The surface this nanobody covers is mostly helical, a patch of hydrophobic and aromatic side chains mixed with lysines and bordered by a short loop. It belongs to an ankyrin repeat-containing protein from Moumouvirus.

Target sequence: MINEYEFKKYLVDAIRIDNINSAIELIKKHKYYNVALDTSIKENYIMLVKYLIINKYCSIDDAIIISLENLQMEIFSYLKKFVTDLKPLLNVVILNNNADSIIQIMEKIQDPYNFFY

Starting nanobody: QVQLVESGGGVVQPGRSLRLSCAASGSIDSIVTTGWYRQAPGKQRELVASISSIIGSTNYADSVKGRFTISRDNSKNTMYLQMNSLKPEDTAVYYCYAKVAVATGLGGLDYADYWGQGTQVTVSS

Structure prediction before any mutation:
Amino acid sequence: MINEYEFKKYLVDAIRIDNINSAIELIKKHKYYNVALDTSIKENYIMLVKYLIINKYCSIDDAIIISLENLQMEIFSYLKKFVTDLKPLLNVVILNNNADSIIQIMEKIQDPYNFFY
Amino acid sequence: QVQLVESGGGVVQPGRSLRLSCAASGSIDSIVTTGWYRQAPGKQRELVASISSIIGSTNYADSVKGRFTISRDNSKNTMYLQMNSLKPEDTAVYYCYAKVAVATGLGGLDYADYWGQGTQVTVSS
């Protein structure tokens, strides 16, 4: 049995070579779902995020917050299909992040294709 | 919402092959599992083959193992059932099926089943 730190390391290795089967086998074996969700979002690996969400292993709300905090707008766009009201989640993001981060997040929500600064 | 459209059914002699197609449209990013069921006259609808959306794990009814192959082409959002060595016992209406993750009215996930209209496969001499 490996710890969460070792699991994350092996999971990142599988993600970076685009080996979704190995990533999923690691998740099935060790069941560190929240670590897998956070890692998948930070690595922008949408297929593994989809796997975790559609099989109900992870909270949609948590996934949306992590996606916004990491500016993963493709993942956010997928996840928001499952939520009827984003306001409570946006409030969590606002409460937990500094003003500069909130400005970046809100700009990306309104114009995900805009490149400035 | 997911829409499923089958094609490829027909009448064939025993020992021959058919390939069924199922084109999916709509909210297809939310599909968990897709597959084929069949219903022969006077019998209950039964699973023939399924394939999971992400990992591609397949499952087959014992009666079709080694003869039928499920596959998909993600670029066309189309699933296929290759049916080889057909027997009269395979005669049925074949239905394309999808299990789809849907938002609940309470901010969570549930599953819904979607079905095609069915395509007739008849194996007779």

All structures and binding outcomes here are computed, and none has been tested by experiment. Each mutant is built on and compared with the reference, the best design so far. Numbering is sequential along each chain, and substitutions are always in the binder.

How would you characterise the impact of Ser30Thr on the bound state? In CDR1, Ser30 rests against target Phe82.

Prediction: The bound state is stabilised, and this mutant becomes the reference. Thr30 still meets Phe82, and its extra methyl group may suit the aromatic ring.

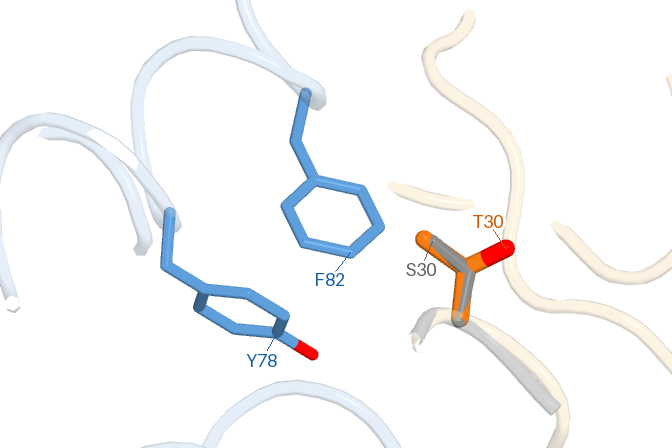
Ser30Thr near target Tyr78 and Phe82, with the old side chain gray, the new one orange and target residues blue. In every panel, a dashed line is a polar contact in that particular model; the discussion ignores those that don't recur across predictions.

Does the Ile54Met, Ile55Ser, Ala103Gln mutant bind less or more avidly in the model? Binder Ile54 touches target Met47 and Tyr51, Ile55 touches target Ile24, and Ala103 meets target Phe82.

Prediction: Far less avidly. No reliable binding position emerges. Polar groups may fit these hydrophobic sites poorly, though no single substitution can be blamed.

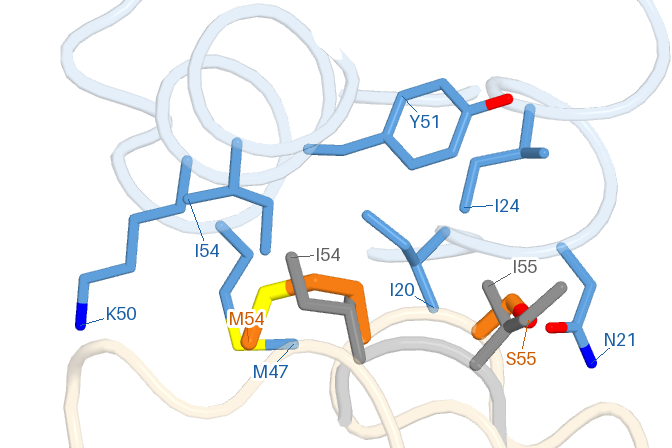
Ile54Met and Ile55Ser near target Ile24, Met47 and Tyr51.

Is the interaction likely to be reinforced by Ala103Ile, Thr104Tyr and Leu109Trp? In CDR3, Ala103 touches target Phe82, Thr104 has no steady partner, and Leu109 nestles among target Ile53, Lys56, Ile60 and Phe82.

Prediction: No, likely undermined severely. The binder's placement becomes uncertain. All three side chains grow, so crowding is plausible.

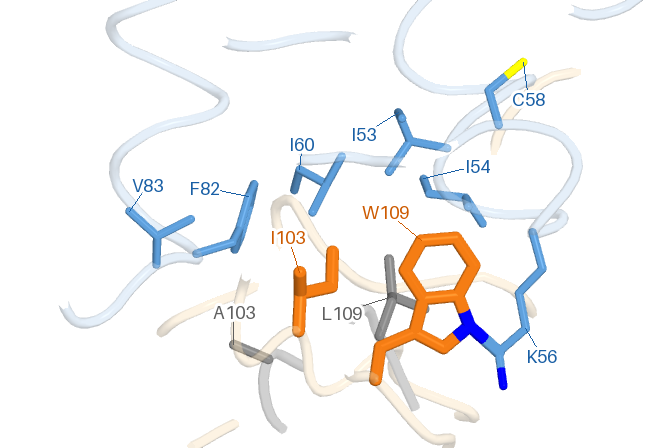
Leu109Trp and Ala103Ile near target Ile53, Ile60 and Phe82.

Are Asp29Asn, Ser53Gly and Tyr111Arg expected to damage the interface? Asp29 contacts target Tyr78 and forms a salt bridge with Lys81. Ser53 grazes target Ile54, while Tyr111 hydrogen-bonds to that residue's backbone and leans on target Lys56.

Prediction: Yes, binding likely suffers badly. The new contacts cannot be trusted, but removing an acid and adding a base may be unfavourable near lysines.

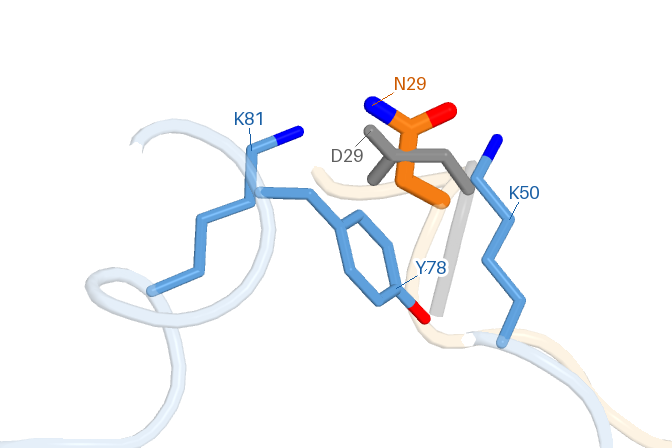
Asp29Asn, laid onto the earlier design's pose, near target Lys50, Tyr78 and Lys81.

What do Gly105Ser and Tyr111Glu do to the bound state? Gly105 makes no lasting contact, and Tyr111 engages target Ile54 and Lys56.

Prediction: The bound state is destabilised. With no dependable structure, the cause is unclear, although this reference may rely on the tyrosine's contacts.

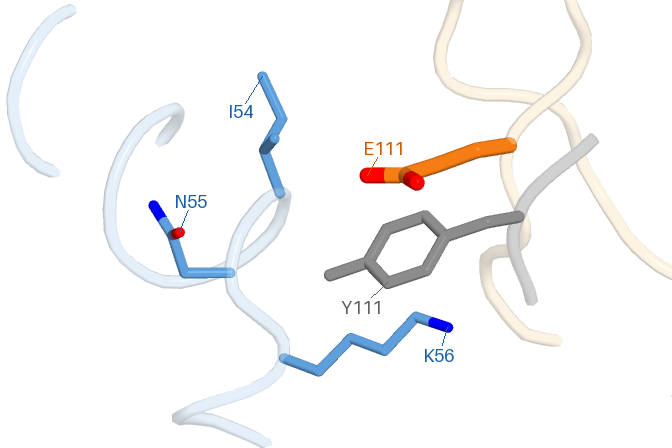
Tyr111Glu near target Ile54, Asn55 and Lys56.

Should we expect less or more avid binding with Thr30Gln, Ile55Val and Tyr111His? Thr30 touches target Phe82, Ile55 target Ile24, and Tyr111 target Ile54 and Lys56.

Prediction: Less avid binding. The model cannot place this mutant securely. Contact residues change in all three CDRs, so their effects cannot be separated.

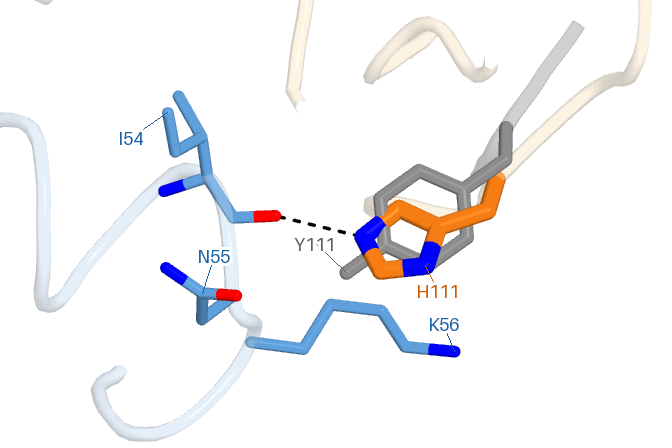
Tyr111His beside target Ile54, Asn55 and Lys56.

Are Ile55Val and Asp110Leu likely to reinforce the interaction? Ile55 lies against target Ile24, and Asp110 forms a salt bridge with target Lys56.

Prediction: No, likely undermined. The bound arrangement is in doubt. Leucine cannot pair with a charge and valine has less reach than isoleucine, and either could matter.

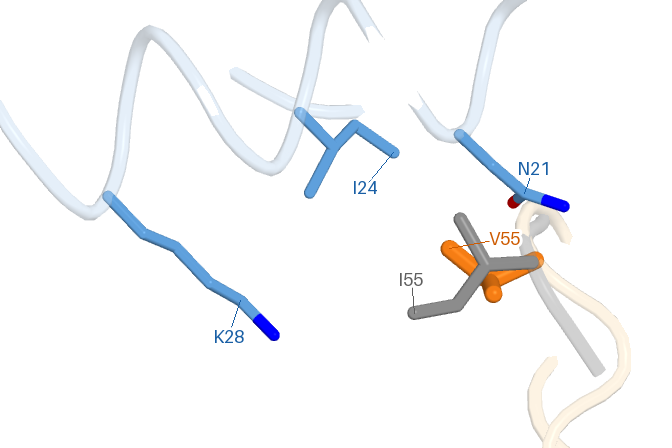
Ile55Val near target Asn21, Ile24 and Lys28.

Do Ile54Asn, Asp110Asn and Tyr111Pro damage the modelled interface? Binder Ile54 touches target Met47 and Tyr51. Asp110 and Tyr111 both engage target Lys56, and Tyr111 also bonds to the target backbone.

Prediction: Yes, binding likely suffers greatly. No convincing complex forms, perhaps because a hydrophobic side chain, a charge and an aromatic ring disappear together.

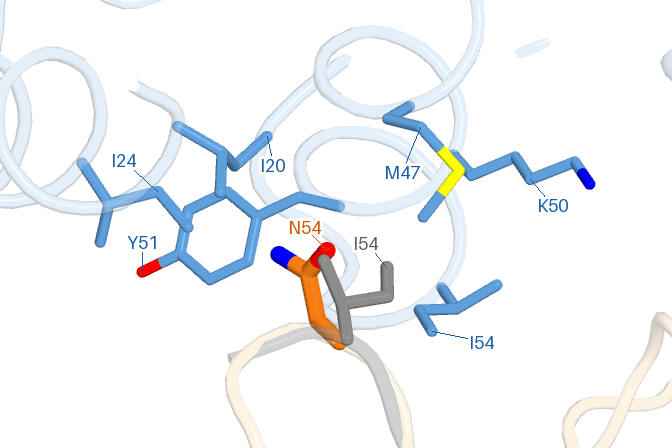
Ile54Asn, laid onto the earlier design's pose, near target Met47 and Tyr51.

How do Asp29Glu and Gly108Pro affect the bound state? Asp29 engages target Tyr78 and Lys81, while Gly108 brushes target Ile60 and Phe82.

Prediction: The bound state is strongly destabilised. Its geometry is unresolved. Charge is preserved, so the longer acid or proline's restricted backbone may be responsible.

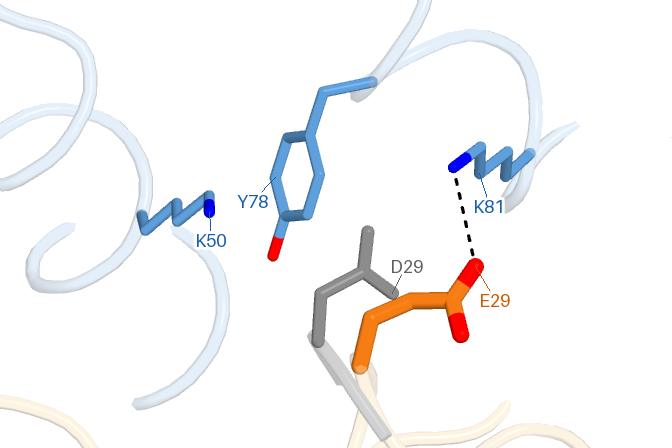
Asp29Glu near target Lys50, Tyr78 and Lys81.

Is the Ile54Asp, Ile55Tyr mutant expected to bind less or more avidly? These CDR2 isoleucines cover target Met47, Tyr51 and Ile24.

Prediction: Less avidly. The binder finds no well-defined position. Burying a charge on this hydrophobic patch could be costly, as could fitting in a bulky ring.

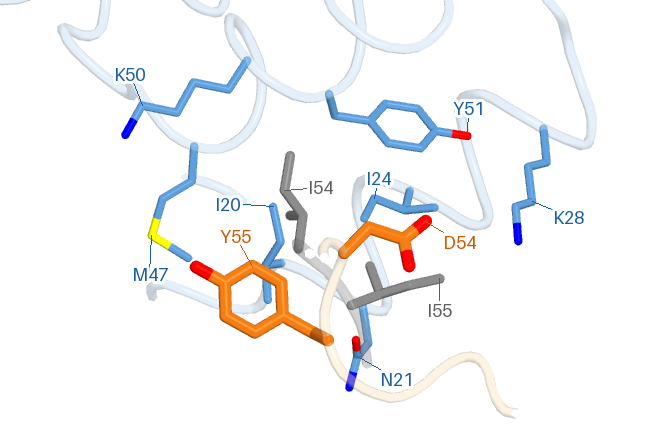
Ile54Asp and Ile55Tyr near target Ile24, Met47 and Tyr51.

Is the interaction likely to be reinforced by Gly107Ser and Leu109Val? Gly107 has no steady partner. Leu109 touches target Ile53, Lys56, Ile60 and Phe82, and its backbone hydrogen-bonds to Lys56.

Prediction: Yes, likely reinforced greatly, and both substitutions join the reference. Ser107 sits against target Ile60 and Val83 and hydrogen-bonds to Asp61. Val109 gives up Ile53 and the hydrogen bond but keeps its other contacts, while the backbones of binder Gly105 and Leu106 now bond to target Thr84. Together, the substitutions seem to settle CDR3 along the target's loop.

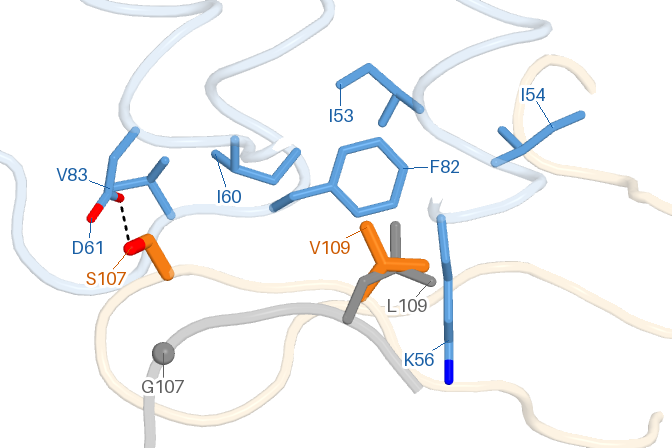
Leu109Val and Gly107Ser near target Ile60, Asp61, Phe82 and Val83.

Would Ser52Asp, Ile55Thr and Leu106Pro damage the modelled interface? Ser52 makes no lasting contact, Ile55 touches target Ile24, and Leu106 bonds through its backbone to target Thr84.

Prediction: No, they likely benefit binding, and all three enter the reference. Pro106 keeps the Thr84 bonds and adds backbone bonding with target Asp85. Asp52 has no steady partner, Thr55 only skims target Asn21 and Ile24, and binder Ile54 gains contact with target Ile54. Proline may hold CDR3 in a useful shape, though its contribution is not isolated.

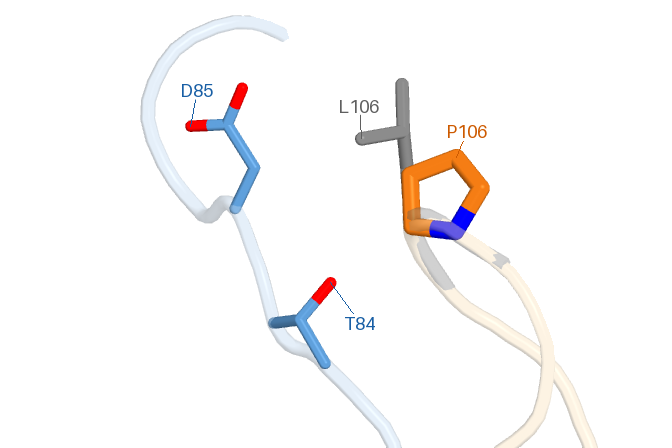
Leu106Pro beside target Thr84 and Asp85.

What is the impact of Ser53Trp, Ala103Arg and Val109Phe on the bound state? Ser53 grazes target Ile54, Ala103 meets target Phe82, and Val109 touches target Lys56, Ile60 and Phe82.

Prediction: The bound state is strongly destabilised. Trp53 finds no steady partner, although Arg103 adds target Val83 and Phe109 adds target Ile53, Ile54 and a backbone bond to Lys56. Meanwhile, binder Ala101 loses target Ile54, and Ser107 loses target Ile60 and Val83. The extra bulk probably displaces neighbouring residues.

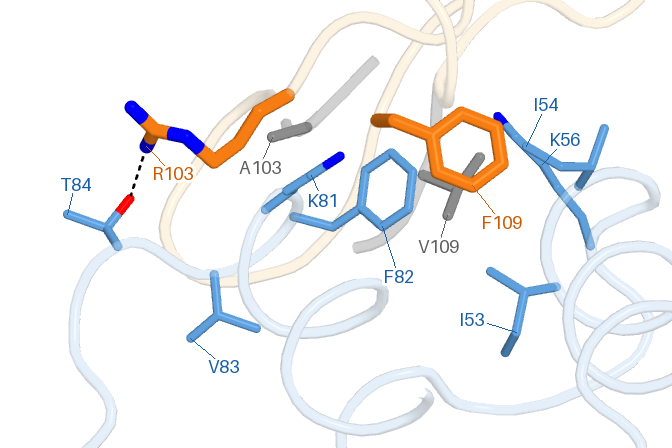
Val109Phe and Ala103Arg near target Ile53, Lys56, Phe82 and Val83.

Do Ser107His and Gly108Leu make computed binding less or more avid? Ser107 engages target Ile60, Asp61 and Val83, and Gly108 bonds backbone to backbone with target Phe82.

Prediction: Far less avid. His107 still bonds to Asp61 and pairs with the Ile60 backbone, but Leu108 now lies against target Lys56. Binder Gly105 and Pro106 lose their bonds to target Thr84, suggesting that larger residues pull CDR3 off that loop.

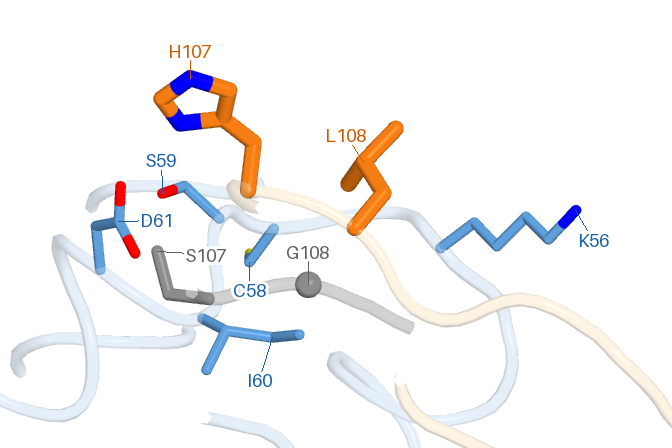
Ser107His and Gly108Leu near target Lys56, Ile60 and Asp61, with the old binder laid onto the new pose.

Are Ile28Thr, Thr33Val and Tyr111Glu likely to reinforce the interaction? Ile28 and Thr33 lack steady contacts, while Tyr111 rests on target Ile54 and Lys56 and bonds to the Ile54 backbone.

Prediction: No, likely left about as is, so the reference stays. Thr28 and Val33 remain unengaged, and Glu111 only brushes target Ile54. Binder Asp29 gains a backbone bond to target Lys50, while binder Thr30, Ile54 and Ala101 each lose some packing. These contacts do not explain the tie, though the resettled CDR3 may depend less on the tyrosine.

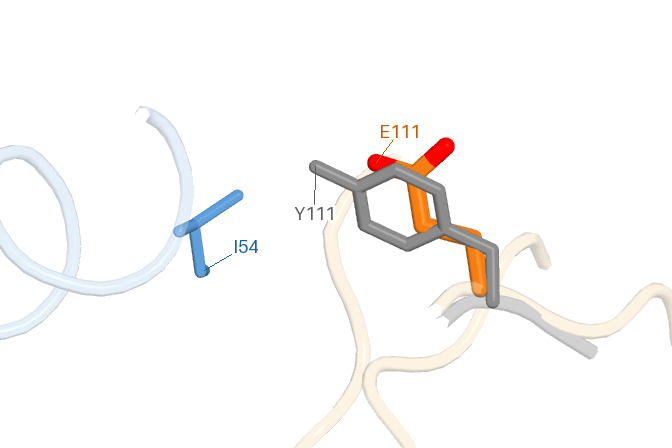
Tyr111Glu near target Ile54, with the old binder laid onto the new pose.

Are Thr30Ser, Thr55Gly and Pro106Leu expected to damage the interface? Thr30 touches target Phe82, Thr55 skims target Asn21 and Ile24, and Pro106 bonds to target Thr84 and Asp85.

Prediction: Yes, binding likely suffers. All three new residues make only glancing contact. Binder Val109 gains a backbone bond to target Lys56, but Ser107 loses target Ile60 and Val83. The reversions at 30 and 106 may loosen the fit around target Phe82.

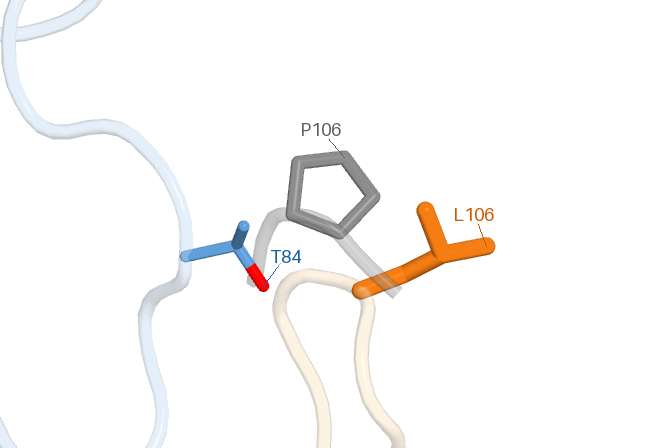
Pro106Leu beside target Thr84.

The best design overall carries Ser30Thr, Ser52Asp, Ile55Thr, Leu106Pro, Gly107Ser and Leu109Val. It is predicted to bind far better than the starting nanobody, and its interface is modelled with confidence.

Final sequence: QVQLVESGGGVVQPGRSLRLSCAASGSIDTIVTTGWYRQAPGKQRELVASIDSITGSTNYADSVKGRFTISRDNSKNTMYLQMNSLKPEDTAVYYCYAKVAVATGPSGVDYADYWGQGTQVTVSS

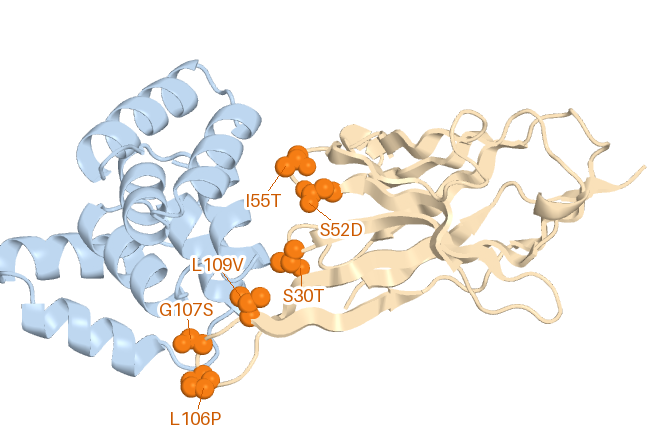
The final complex, with the target pale blue, the binder pale orange and side chains that differ from the start as orange spheres.

Against this target, the predictions favour compact side chains around its Ile54, Ile60 and Phe82, supplied by binder Thr30, Val32, Ala101, Ala103 and Val109. They also favour a CDR3 that follows the target backbone, with Gly105, Pro106 and Gly108 hydrogen-bonding along the stretch from target Phe82 to Asp85, and a small, polar Ser107 reaching target Asp61.

Elsewhere, the favoured binder keeps a hydrophobic Ile54 against target Met47 and Tyr51, and an acidic Asp29 near target Lys50 and Lys81. Its Tyr111 contacts target Ile54 and Lys56 but appears replaceable in the final design. Bulky residues at binder positions 103 and 107 to 109, polar residues at 54, and loss of the aspartate at 29 or 110 all look best avoided, although each was tried only alongside other substitutions.